# Fitting an antibody to a glutamate-rich site on a DUF7344 protein

A phenylalanine stands at the head of a glutamate-rich stretch in the target, a DUF7344 domain-containing protein from Halostagnicola. The binder is an antibody Fv, with its VH and VL chains each numbered sequentially.

Target sequence: MSRETAYRLLSKSRRRHLLTLLFELEEESLETLGRKIAARETDESPSDVPERTYTRVVTALIHCHIPYLADYGLVDYDRETRTVTLETAARERFPFQTTEEQFFTSLAD

Starting binder: VH: QVQLQESGPGLVAPSQSLSITCTVSGFPLSYYSVNWVRQPPGKGLEWLGMISGLGSTLYNSALKSRLSISKDNSKSQVFLKMNSLHTDDTARYYCARRRYKALLYWGQGTTLTVSS VL: DIVLTQSPASLSASVGETVTITCRASGNIDGVLAWYQQKQGKSPQLLVYYASRLADGVPSRFSGSGSGTQYSLKINSLQPEDFGSYYCQHAEDLTVTFGGGTKLEIK

Structure prediction before any mutation:
């Protein structure tokens, strides 16, 4: 994967949040990921996120972000369990040997 | 193939400290978390804590003050330390790797006896 | 924090019978529930994950079901090798919680 493609993949905050969560969790349900991402985007606790906001995030994850990341072999989505898994190739392509902040800083916002 | 193997002292006196090593193979510790679980004789499974691929730790809240988990990625080793042992800490200690929000791969376990 | 309550604590059954073990969660866990078998002197072995998915190599006589707070493991036509202890388990984020266990004995 080229540097330009990596830069484009990380250009959207929602995709960065998704990957950041999966680097720690390894795998997680779509619903939980959507709630955590929506909470980050609204600066609220996951329990306080409005349902409309949560639904918009989940819809964008299913329709846009997860398919996009999956096309590059970075995540896998299992429709039966509704679970998103980080592929080992993602750790090789984005070698997070440092903190998340250092990684995103190195790619120049 | 994913493998985990525990090694520990076997017998320890009360008030001493425990150190158990989990040696792993078939996966890099920098990518995957390792969990610790114990089982007292004739009793159920108790989760003790974990260390993530990135090095974050979480502990069972009831035991948090006495537990420390660390690792050496280059040696493929995870370390469990427990201070201030008492006879209730007698158990079989396991390390395990998660998959599917479950613990799919387990070591054989090592027995710790805390006795005077 | 989620608490898992298994029932029964122990169960006697004969080879060929069908048994059901239940696991109740203190709050909705959205099907994030695993079942383990543990034979005496051995490590636990994963049977079921995500409430209803069989782990590789697990015989089809095992099945898991449930949703919300109520889950069960069913074992059809018990075999001699099925006797032992069974545990349910939930994971939230990076934490793991086990049920109290069910001991399945030969009648």
């Amino acid at each position: 994967m080229s540097r330009e493609t990596a830069y484009r993949l990380l250009s959207k905050s929602r995709r960065r949040h998704l990957l950041t969560l999966l680097f720690e969790l390894e795998e997680e349900s779509l619903e939980t990921l959507g709630r955590k991402i929506a909470a980050r985007e609204t600066d609220e606790s996951p329990s306080d996120v409005p349902e409309r906001t949560y639904t918009r995030v989940v819809t964008a994850l299913i329709h846009c972000h997860i398919p996009y990341l999956a096309d590059y072999g970075l995540v896998d989505y299992d429709r039966e369990t509704r679970t998103v898994t980080l592929e080992t190739a993602a750790r090789e392509r984005f070698p997070f040997q440092t903190t998340e902040e250092q990684f995103f800083t190195s790619l120049a916002d | 193939q994913v493998q985990l193997q525990e090694s520990g002292p076997g017998l320890v006196a009360p008030s001493q400290s425990l150190s158990i090593t989990c040696t792993v193979s078939g996966f890099p510790l920098s990518y995957y978390s390792v969990n610790w679980v114990r089982q007292p004789p004739g009793k159920g499974l108790e989760w003790l804590g974990m260390i993530s691929g990135l090095g974050s730790t979480l502990y069972n809240s009831a035991l948090k003050s006495r537990l420390s988990i660390s690792k050496d990625n280059s040696k493929s080793q995870v370390f469990l330390k427990m201070n201030s042992l008492h006879t209730d800490d007698t158990a079989r200690y396991y390390c395990a790797r998660r998959r599917y929000k479950a613990l799919l791969y387990w070591g054989q376990g090592t027995t710790l006896t805390v006795s005077s | 924090d989620i608490v898992l309550t298994q029932s029964p604590a122990s169960l006697s059954a004969s080879v060929g019978e069908t048994v059901t073990i239940t696991c109740r969660a203190s709050g909705n866990i959205d099907g994030v529930l695993a079942w383990y078998q543990q034979k005496q002197g051995k490590s636990p072995q994963l049977l079921v994950y995500y409430a209803s998915r069989l782990a590789d190599g697990v015989p089809s006589r095992f099945s898991g079901s449930g949703s919300g707070t109520q889950y069960s493991l069913k074992i059809n036509s018990l075999q001699p090798e099925d006797f032992g202890s069974y545990y349910c388990q939930h994971a939230e984020d990076l934490t793991v919680t086990f049920g109290g266990g069910t001991k399945l004995e030969i009648k």

The site runs from target Phe23 through Glu24, Leu25, Glu26, Glu27 and Glu28, with Lys36, Glu80 and Arg91 among its neighbours. All structures and binding changes here come from computation, and none has been measured. Each design is built on and compared with the template, the best design so far.

## 1. VH Tyr100His

True or false: this variant is predicted to bind less tightly than the template.

Result: False; predicted binding is roughly equal. VH Tyr100, in CDR-H3, hydrogen-bonds to target Glu27 through its backbone, and histidine does the same. A main-chain bond probably depends little on which ring is attached. The template stays.

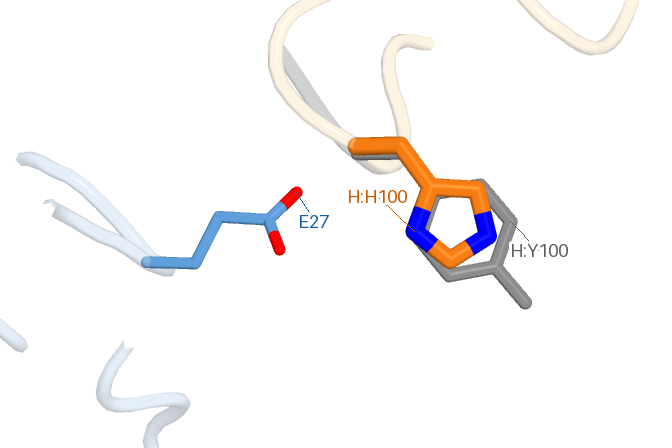
VH Tyr100His beside target Glu27, with the old side chain gray, the new one orange and the target blue. Dashes in these pictures mark polar contacts in a single prediction; the text counts only contacts that most of the models share.

## 2. VH Tyr32Trp and Arg98Ser

Is predicted binding gained or reduced with this pair?

Result: Greatly reduced. VH Tyr32, in CDR-H1, grazes target Glu26 and Thr88, while VH Arg98, in CDR-H3, grazes Leu25, Glu26 and Glu27. The variant has no reliable docked position. A bulkier ring or the loss of positive charge beside glutamates could be responsible. Neither mutation is kept.

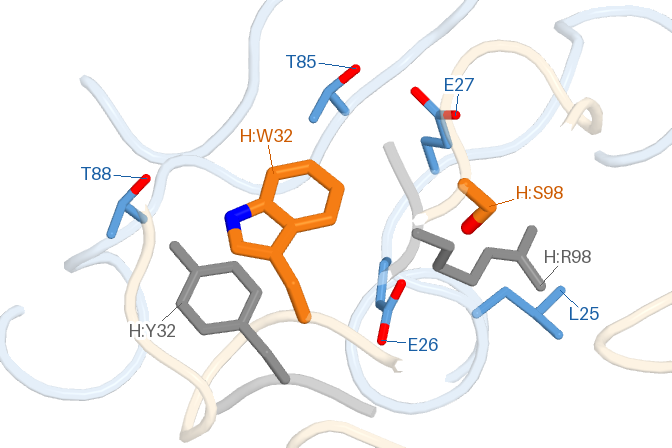
VH Tyr32Trp and Arg98Ser near target Leu25, Glu26, Glu27 and Thr88.

## 3. VH Ser33Asn and VL Arg53Lys

How do these rate as modifications to binding?

Result: Very harmful, the model predicts. VH Ser33 hydrogen-bonds to target Glu26 through both backbone and side chain, and VL Arg53, in CDR-L2, forms a salt bridge with target Glu80. The variant cannot be placed with confidence. Asparagine may crowd the site, or lysine may poorly replace arginine's broad charged tip. Both are dropped.

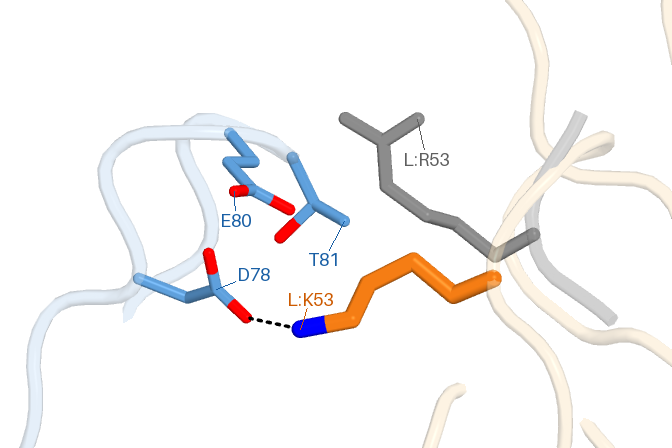
VL Arg53Lys near target Asp78, Glu80 and Thr81.

## 4. VL Val96Ile

Is this mutation favourable or unfavourable for binding?

Result: Neither; it looks neutral in the model. Neither valine nor isoleucine at this CDR-L3 position keeps contact with the target, so the extra methyl group seems to have little to offer. Valine remains.

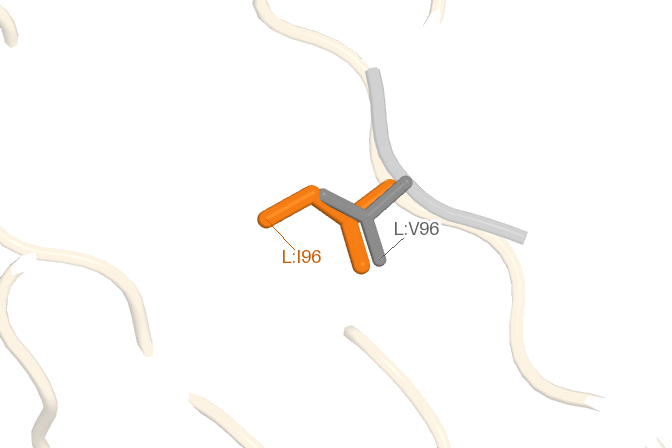
VL Val96Ile, with no target residue close enough to draw.

## 5. VH Ser56Tyr, VH Tyr100His and VL Asp93Phe

True or false: this variant is expected to bind less tightly than the template.

Result: True, by a large predicted margin, and its position on the target becomes uncertain. In the template, VH Ser56 hydrogen-bonds to target Glu24, and VL Asp93 forms a salt bridge with target Lys36. Since VH Tyr100His is tolerated alone, suspicion falls on the large rings replacing these small polar groups. Nothing carries forward.

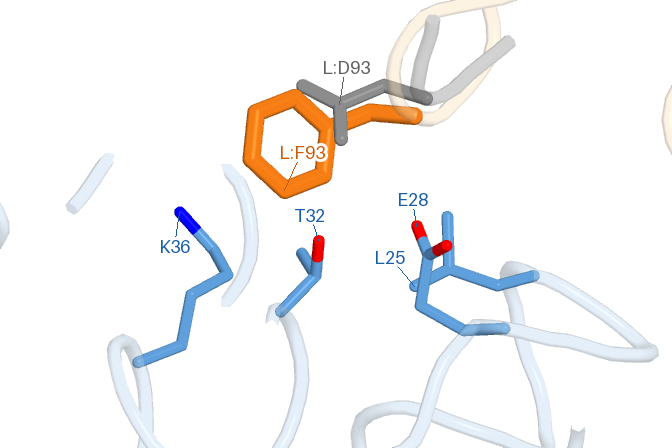
VL Asp93Phe among target Leu25, Glu28, Thr32 and Lys36.

## 6. VL Tyr50Lys

Is modelled binding gained or reduced here?

Result: Sharply reduced. VL Tyr50, in CDR-L2, rests against target Thr81 and Thr83, and with lysine no dependable complex emerges. A positive charge might seem to suit an acidic target, but this spot apparently needs the ring's flat surface. Tyrosine stays.

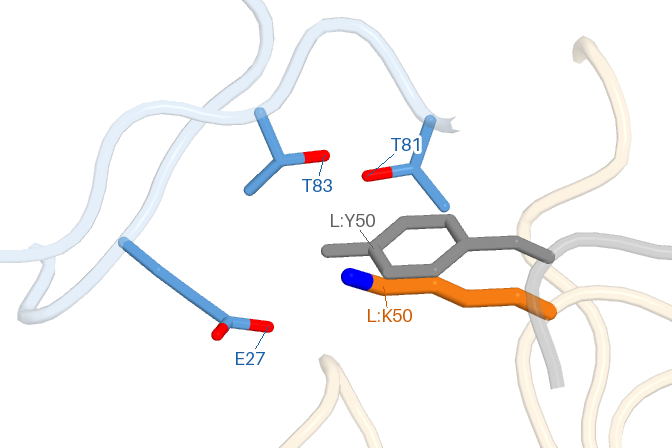
VL Tyr50Lys near target Glu27, Thr81 and Thr83.

## 7. VL Asp93Glu

How does this mutation rate for binding?

Result: Beneficial, according to the prediction. VL Asp93, in CDR-L3, pairs with target Lys36 but lies near the like charge of target Glu28. Glutamate keeps the salt bridge without that close approach, plausibly because its longer side chain can put the charge elsewhere. VH Tyr31 also gains a hydrogen bond to the backbone of target Arg91, and VH Tyr32 now packs against that arginine. This becomes the template.

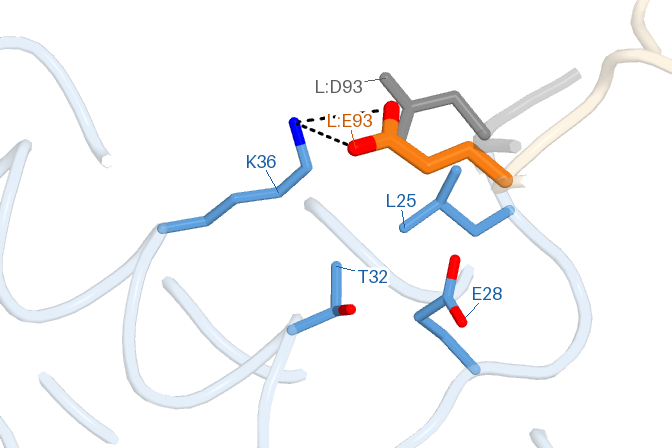
VL Asp93Glu among target Leu25, Glu28, Thr32 and Lys36.

## 8. VH Tyr32Ser and Leu54Ser

Is this pair favourable or unfavourable for binding?

Result: Strongly unfavourable, as computed. VH position 32 loses its packing against target Arg91 and only brushes Glu26. VH position 54, in CDR-H2, trades packing against target Glu24 for a hydrogen bond to it. VH Tyr31 loses its hydrogen bonds to Arg91, and VL Tyr50 its bond to target Glu27. Although each gains a contact elsewhere, the serines seem unable to replace the missing bulk. Neither is kept.

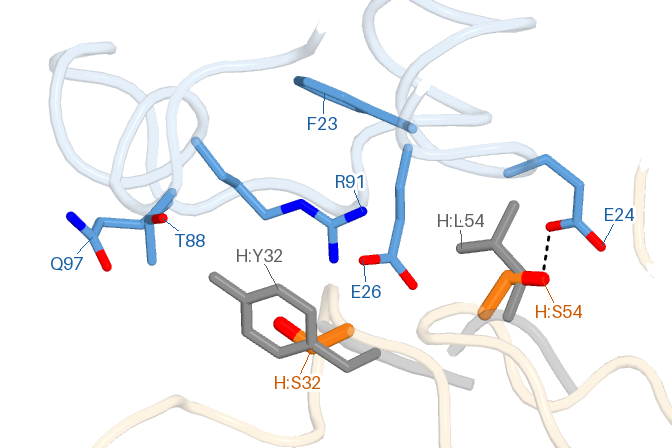
VH Leu54Ser and Tyr32Ser near target Phe23, Glu24, Glu26, Thr88 and Arg91.

## 9. VH Leu29Val and Ser56Thr

True or false: this variant is predicted to bind less tightly than the template.

Result: False; it is predicted to bind more tightly. VH Thr56, in CDR-H2, preserves serine's hydrogen bond to target Glu24, and VH position 29 has no lasting target contact either way. VH Tyr31 actually loses its bond to the backbone of target Arg91, so the contacts do not explain the gain. Both mutations enter the template.

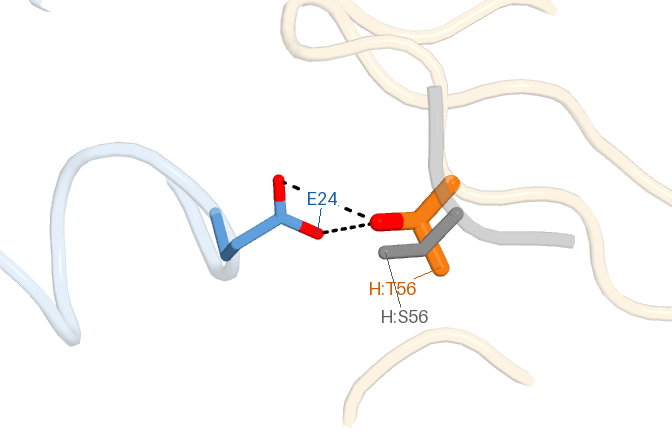
VH Ser56Thr beside target Glu24.

## 10. VH Ser52Lys, VH Tyr100His and VL Glu93Phe

Is computed binding gained or reduced with this combination?

Result: Heavily reduced, with no trustworthy binding position. In the template, VH Ser52 hydrogen-bonds to target Glu24, while VL Glu93 lies against target Leu25 and pairs with Lys36. Phenylalanine cannot form that salt bridge, and lysine may be too long for the serine's place; either could account for the loss. The template is unchanged.

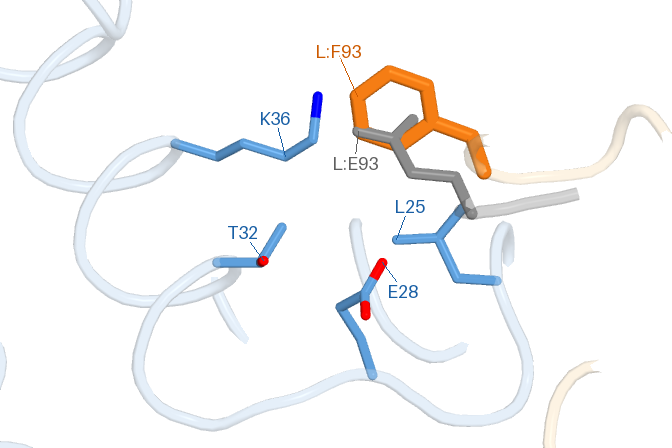
VL Glu93Phe among target Leu25, Glu28, Thr32 and Lys36.

## 11. VH Arg98Lys, VH Arg99Lys and VL Ala55Leu

How does this set rate for binding?

Result: Neutral, the model suggests. VH Lys98 gives up arginine's hydrogen bond to the backbone of target Leu25 and just reaches Glu26. VH position 99 still grazes target Glu27, and VL position 55 stays out of contact. VL Glu93 gains a backbone hydrogen bond to target Glu28. Keeping the positive charges may be what makes these swaps tolerable. They are not adopted.

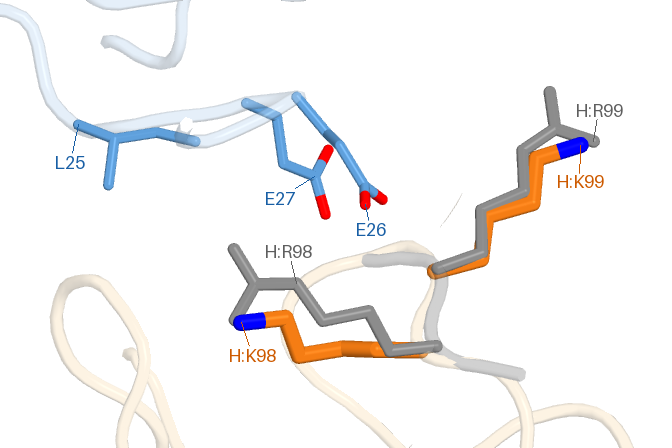
VH Arg98Lys and Arg99Lys near target Leu25, Glu26 and Glu27.

## 12. VH Ser30Gly

Is this mutation favourable or unfavourable for binding?

Result: Neither; predicted binding is about the same. This CDR-H1 position makes no steady target contact as serine or glycine, so removing the side chain appears to cost little. Serine remains.

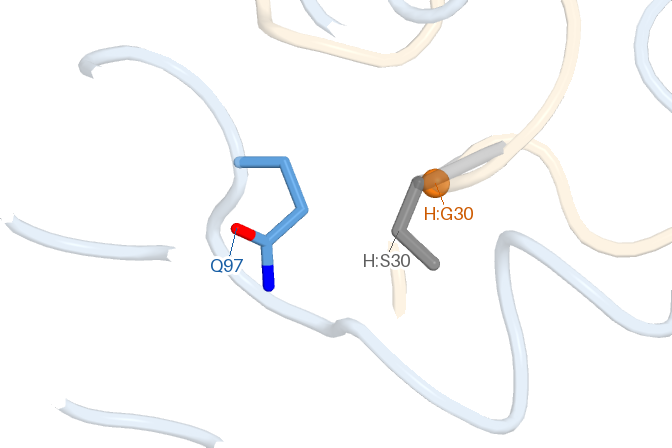
VH Ser30Gly near target Gln97.

## 13. VH Ser30Pro, Ser52Arg and Leu54Ala

True or false: this variant is expected to bind less tightly than the template.

Result: True; predicted binding is much weaker. VH Arg52 replaces a hydrogen bond to target Glu24 with a salt bridge, and VH Arg99 gains one with target Glu27. However, VH Ala54 loses leucine's packing against target Phe23 and Glu24, VH Thr56 lets go of Glu24, and VL Tyr50 loses its bond to Glu27. VH Pro30 makes no contact, though it could strain its loop. Added charge pairs apparently cannot make up for the disturbed fit. All are discarded.

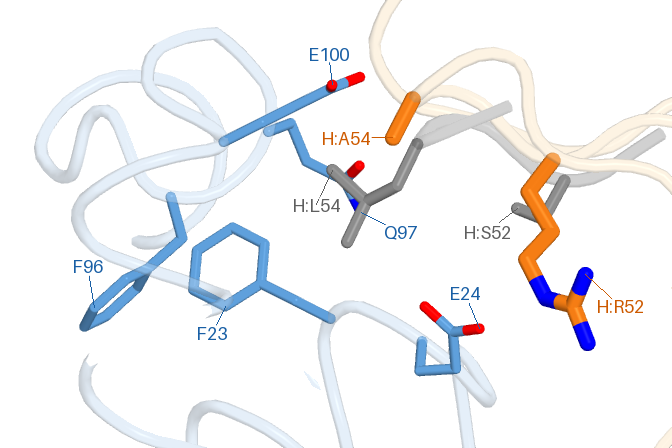
VH Leu54Ala and Ser52Arg near target Phe23, Glu24 and Phe96.

## 14. VH Ser33Glu

Is predicted binding gained or reduced here?

Result: Greatly reduced, and the variant finds no convincing position. Serine's small hydroxyl hydrogen-bonds to target Glu26. Glutamate would bring both extra bulk and a negative charge up to that acid, a likely source of crowding and repulsion. Serine stays.

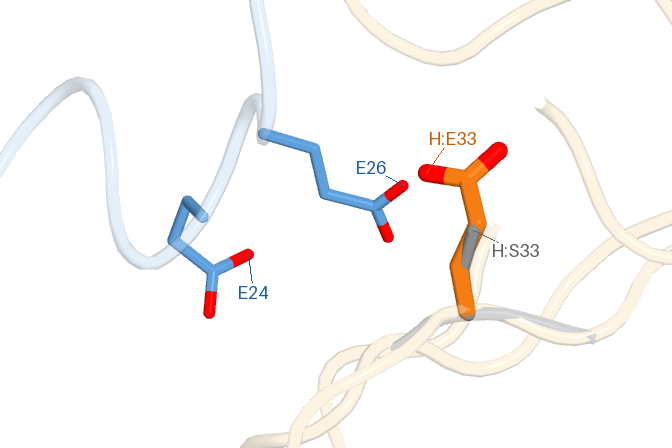
VH Ser33Glu, laid onto the template's pose, near target Glu24 and Glu26.

## 15. VH Tyr32Phe

How does this mutation rate for binding?

Result: Very harmful, by the model's estimate. In this template, VH Tyr32 hydrogen-bonds to target Thr88. Phenylalanine packs against Glu26 and Thr88 but lacks the hydroxyl for that bond, and VL Tyr50 also loses its bond to target Glu27. With only the hydroxyl removed, the result suggests that a ring alone is not enough. Tyrosine is retained.

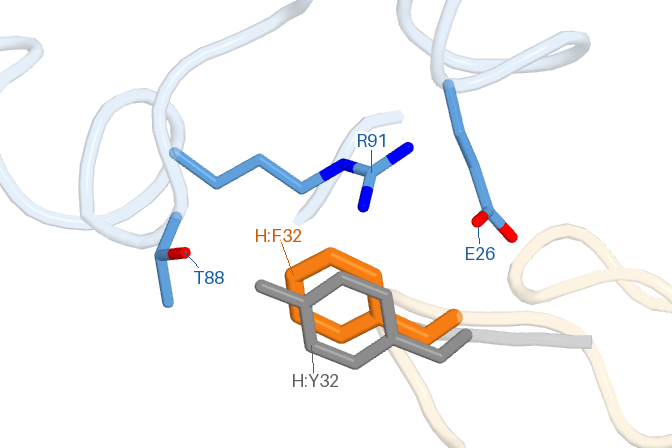
VH Tyr32Phe near target Glu26, Thr88 and Arg91.

## 16. VH Leu58Lys, VH Tyr100His and VL Asp30Asn

Is this combination favourable or unfavourable for binding?

Result: Favourable, as predicted. VH His100 keeps the backbone bond to target Glu27, while VH position 58 and VL position 30 make no steady target contact before or after. VH Lys101 gains packing against target Glu28, and VL Tyr50 against target Thr83, although VL Glu93 now sits near Glu28's like charge. The binder's more positive net charge may suit this acidic site, but no single mutation can be credited. All carry forward.

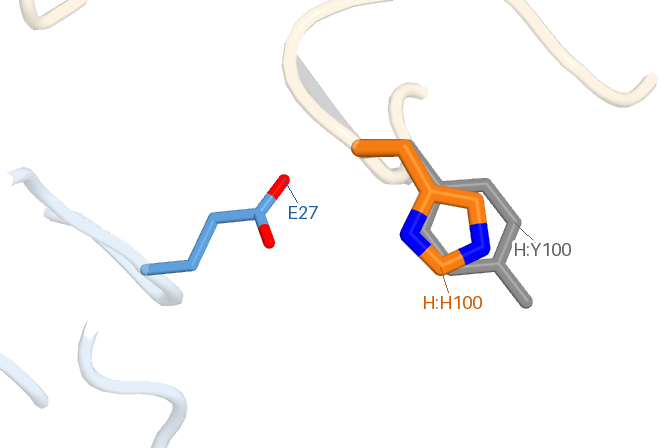
VH Tyr100His beside target Glu27.

## The resulting binder

Design 16 is the best overall, with a confidently modelled interface and far better predicted binding than the start. It carries VH Leu29Val, Ser56Thr, Leu58Lys and Tyr100His, plus VL Asp30Asn and Asp93Glu.

Final binder: VH: QVQLQESGPGLVAPSQSLSITCTVSGFPVSYYSVNWVRQPPGKGLEWLGMISGLGTTKYNSALKSRLSISKDNSKSQVFLKMNSLHTDDTARYYCARRRHKALLYWGQGTTLTVSS VL: DIVLTQSPASLSASVGETVTITCRASGNINGVLAWYQQKQGKSPQLLVYYASRLADGVPSRFSGSGSGTQYSLKINSLQPEDFGSYYCQHAEELTVTFGGGTKLEIK

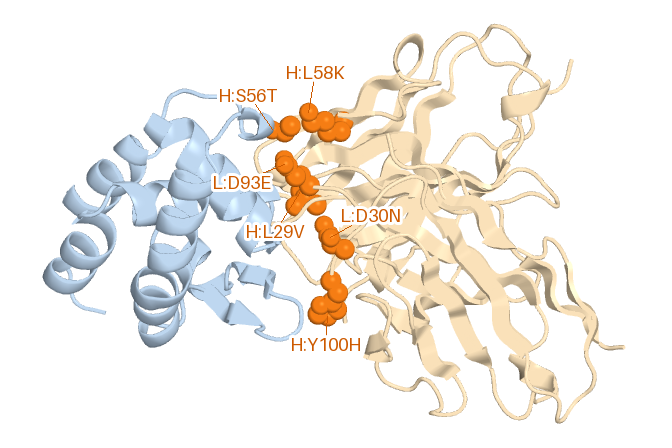
The whole final complex, with the target pale blue, the binder pale orange and side chains that differ from the start as orange spheres.

## What does this target want from a binder?

The predictions favour small hydroxyl side chains against the target's glutamates: VH Ser33 at Glu26, and VH Ser52 and Thr56 at Glu24. They also favour packing surfaces, with VH Leu54 against target Phe23, VH Tyr31 against Arg91, VL Leu94 against Leu25, and VL Tyr50 against Thr81 and Thr83. VH position 32 appears to need tyrosine, whose hydroxyl reaches target Thr88.

In the modelled complex, VH Lys101 pairs with target Glu28, and VL Arg53 with Asp78 and Glu80. Opposite target Lys36, glutamate is preferred to aspartate at VL position 93. VH position 100 binds through its backbone and accepts tyrosine or histidine.

The predictions argue against an acid at VH 33, lysine at VL 50 and loss of the VH 32 hydroxyl. Less certainly, because these changes come in combinations, they discourage long or bulky residues at VH 52 and 56, small ones at VH 54, and phenylalanine at VL 93.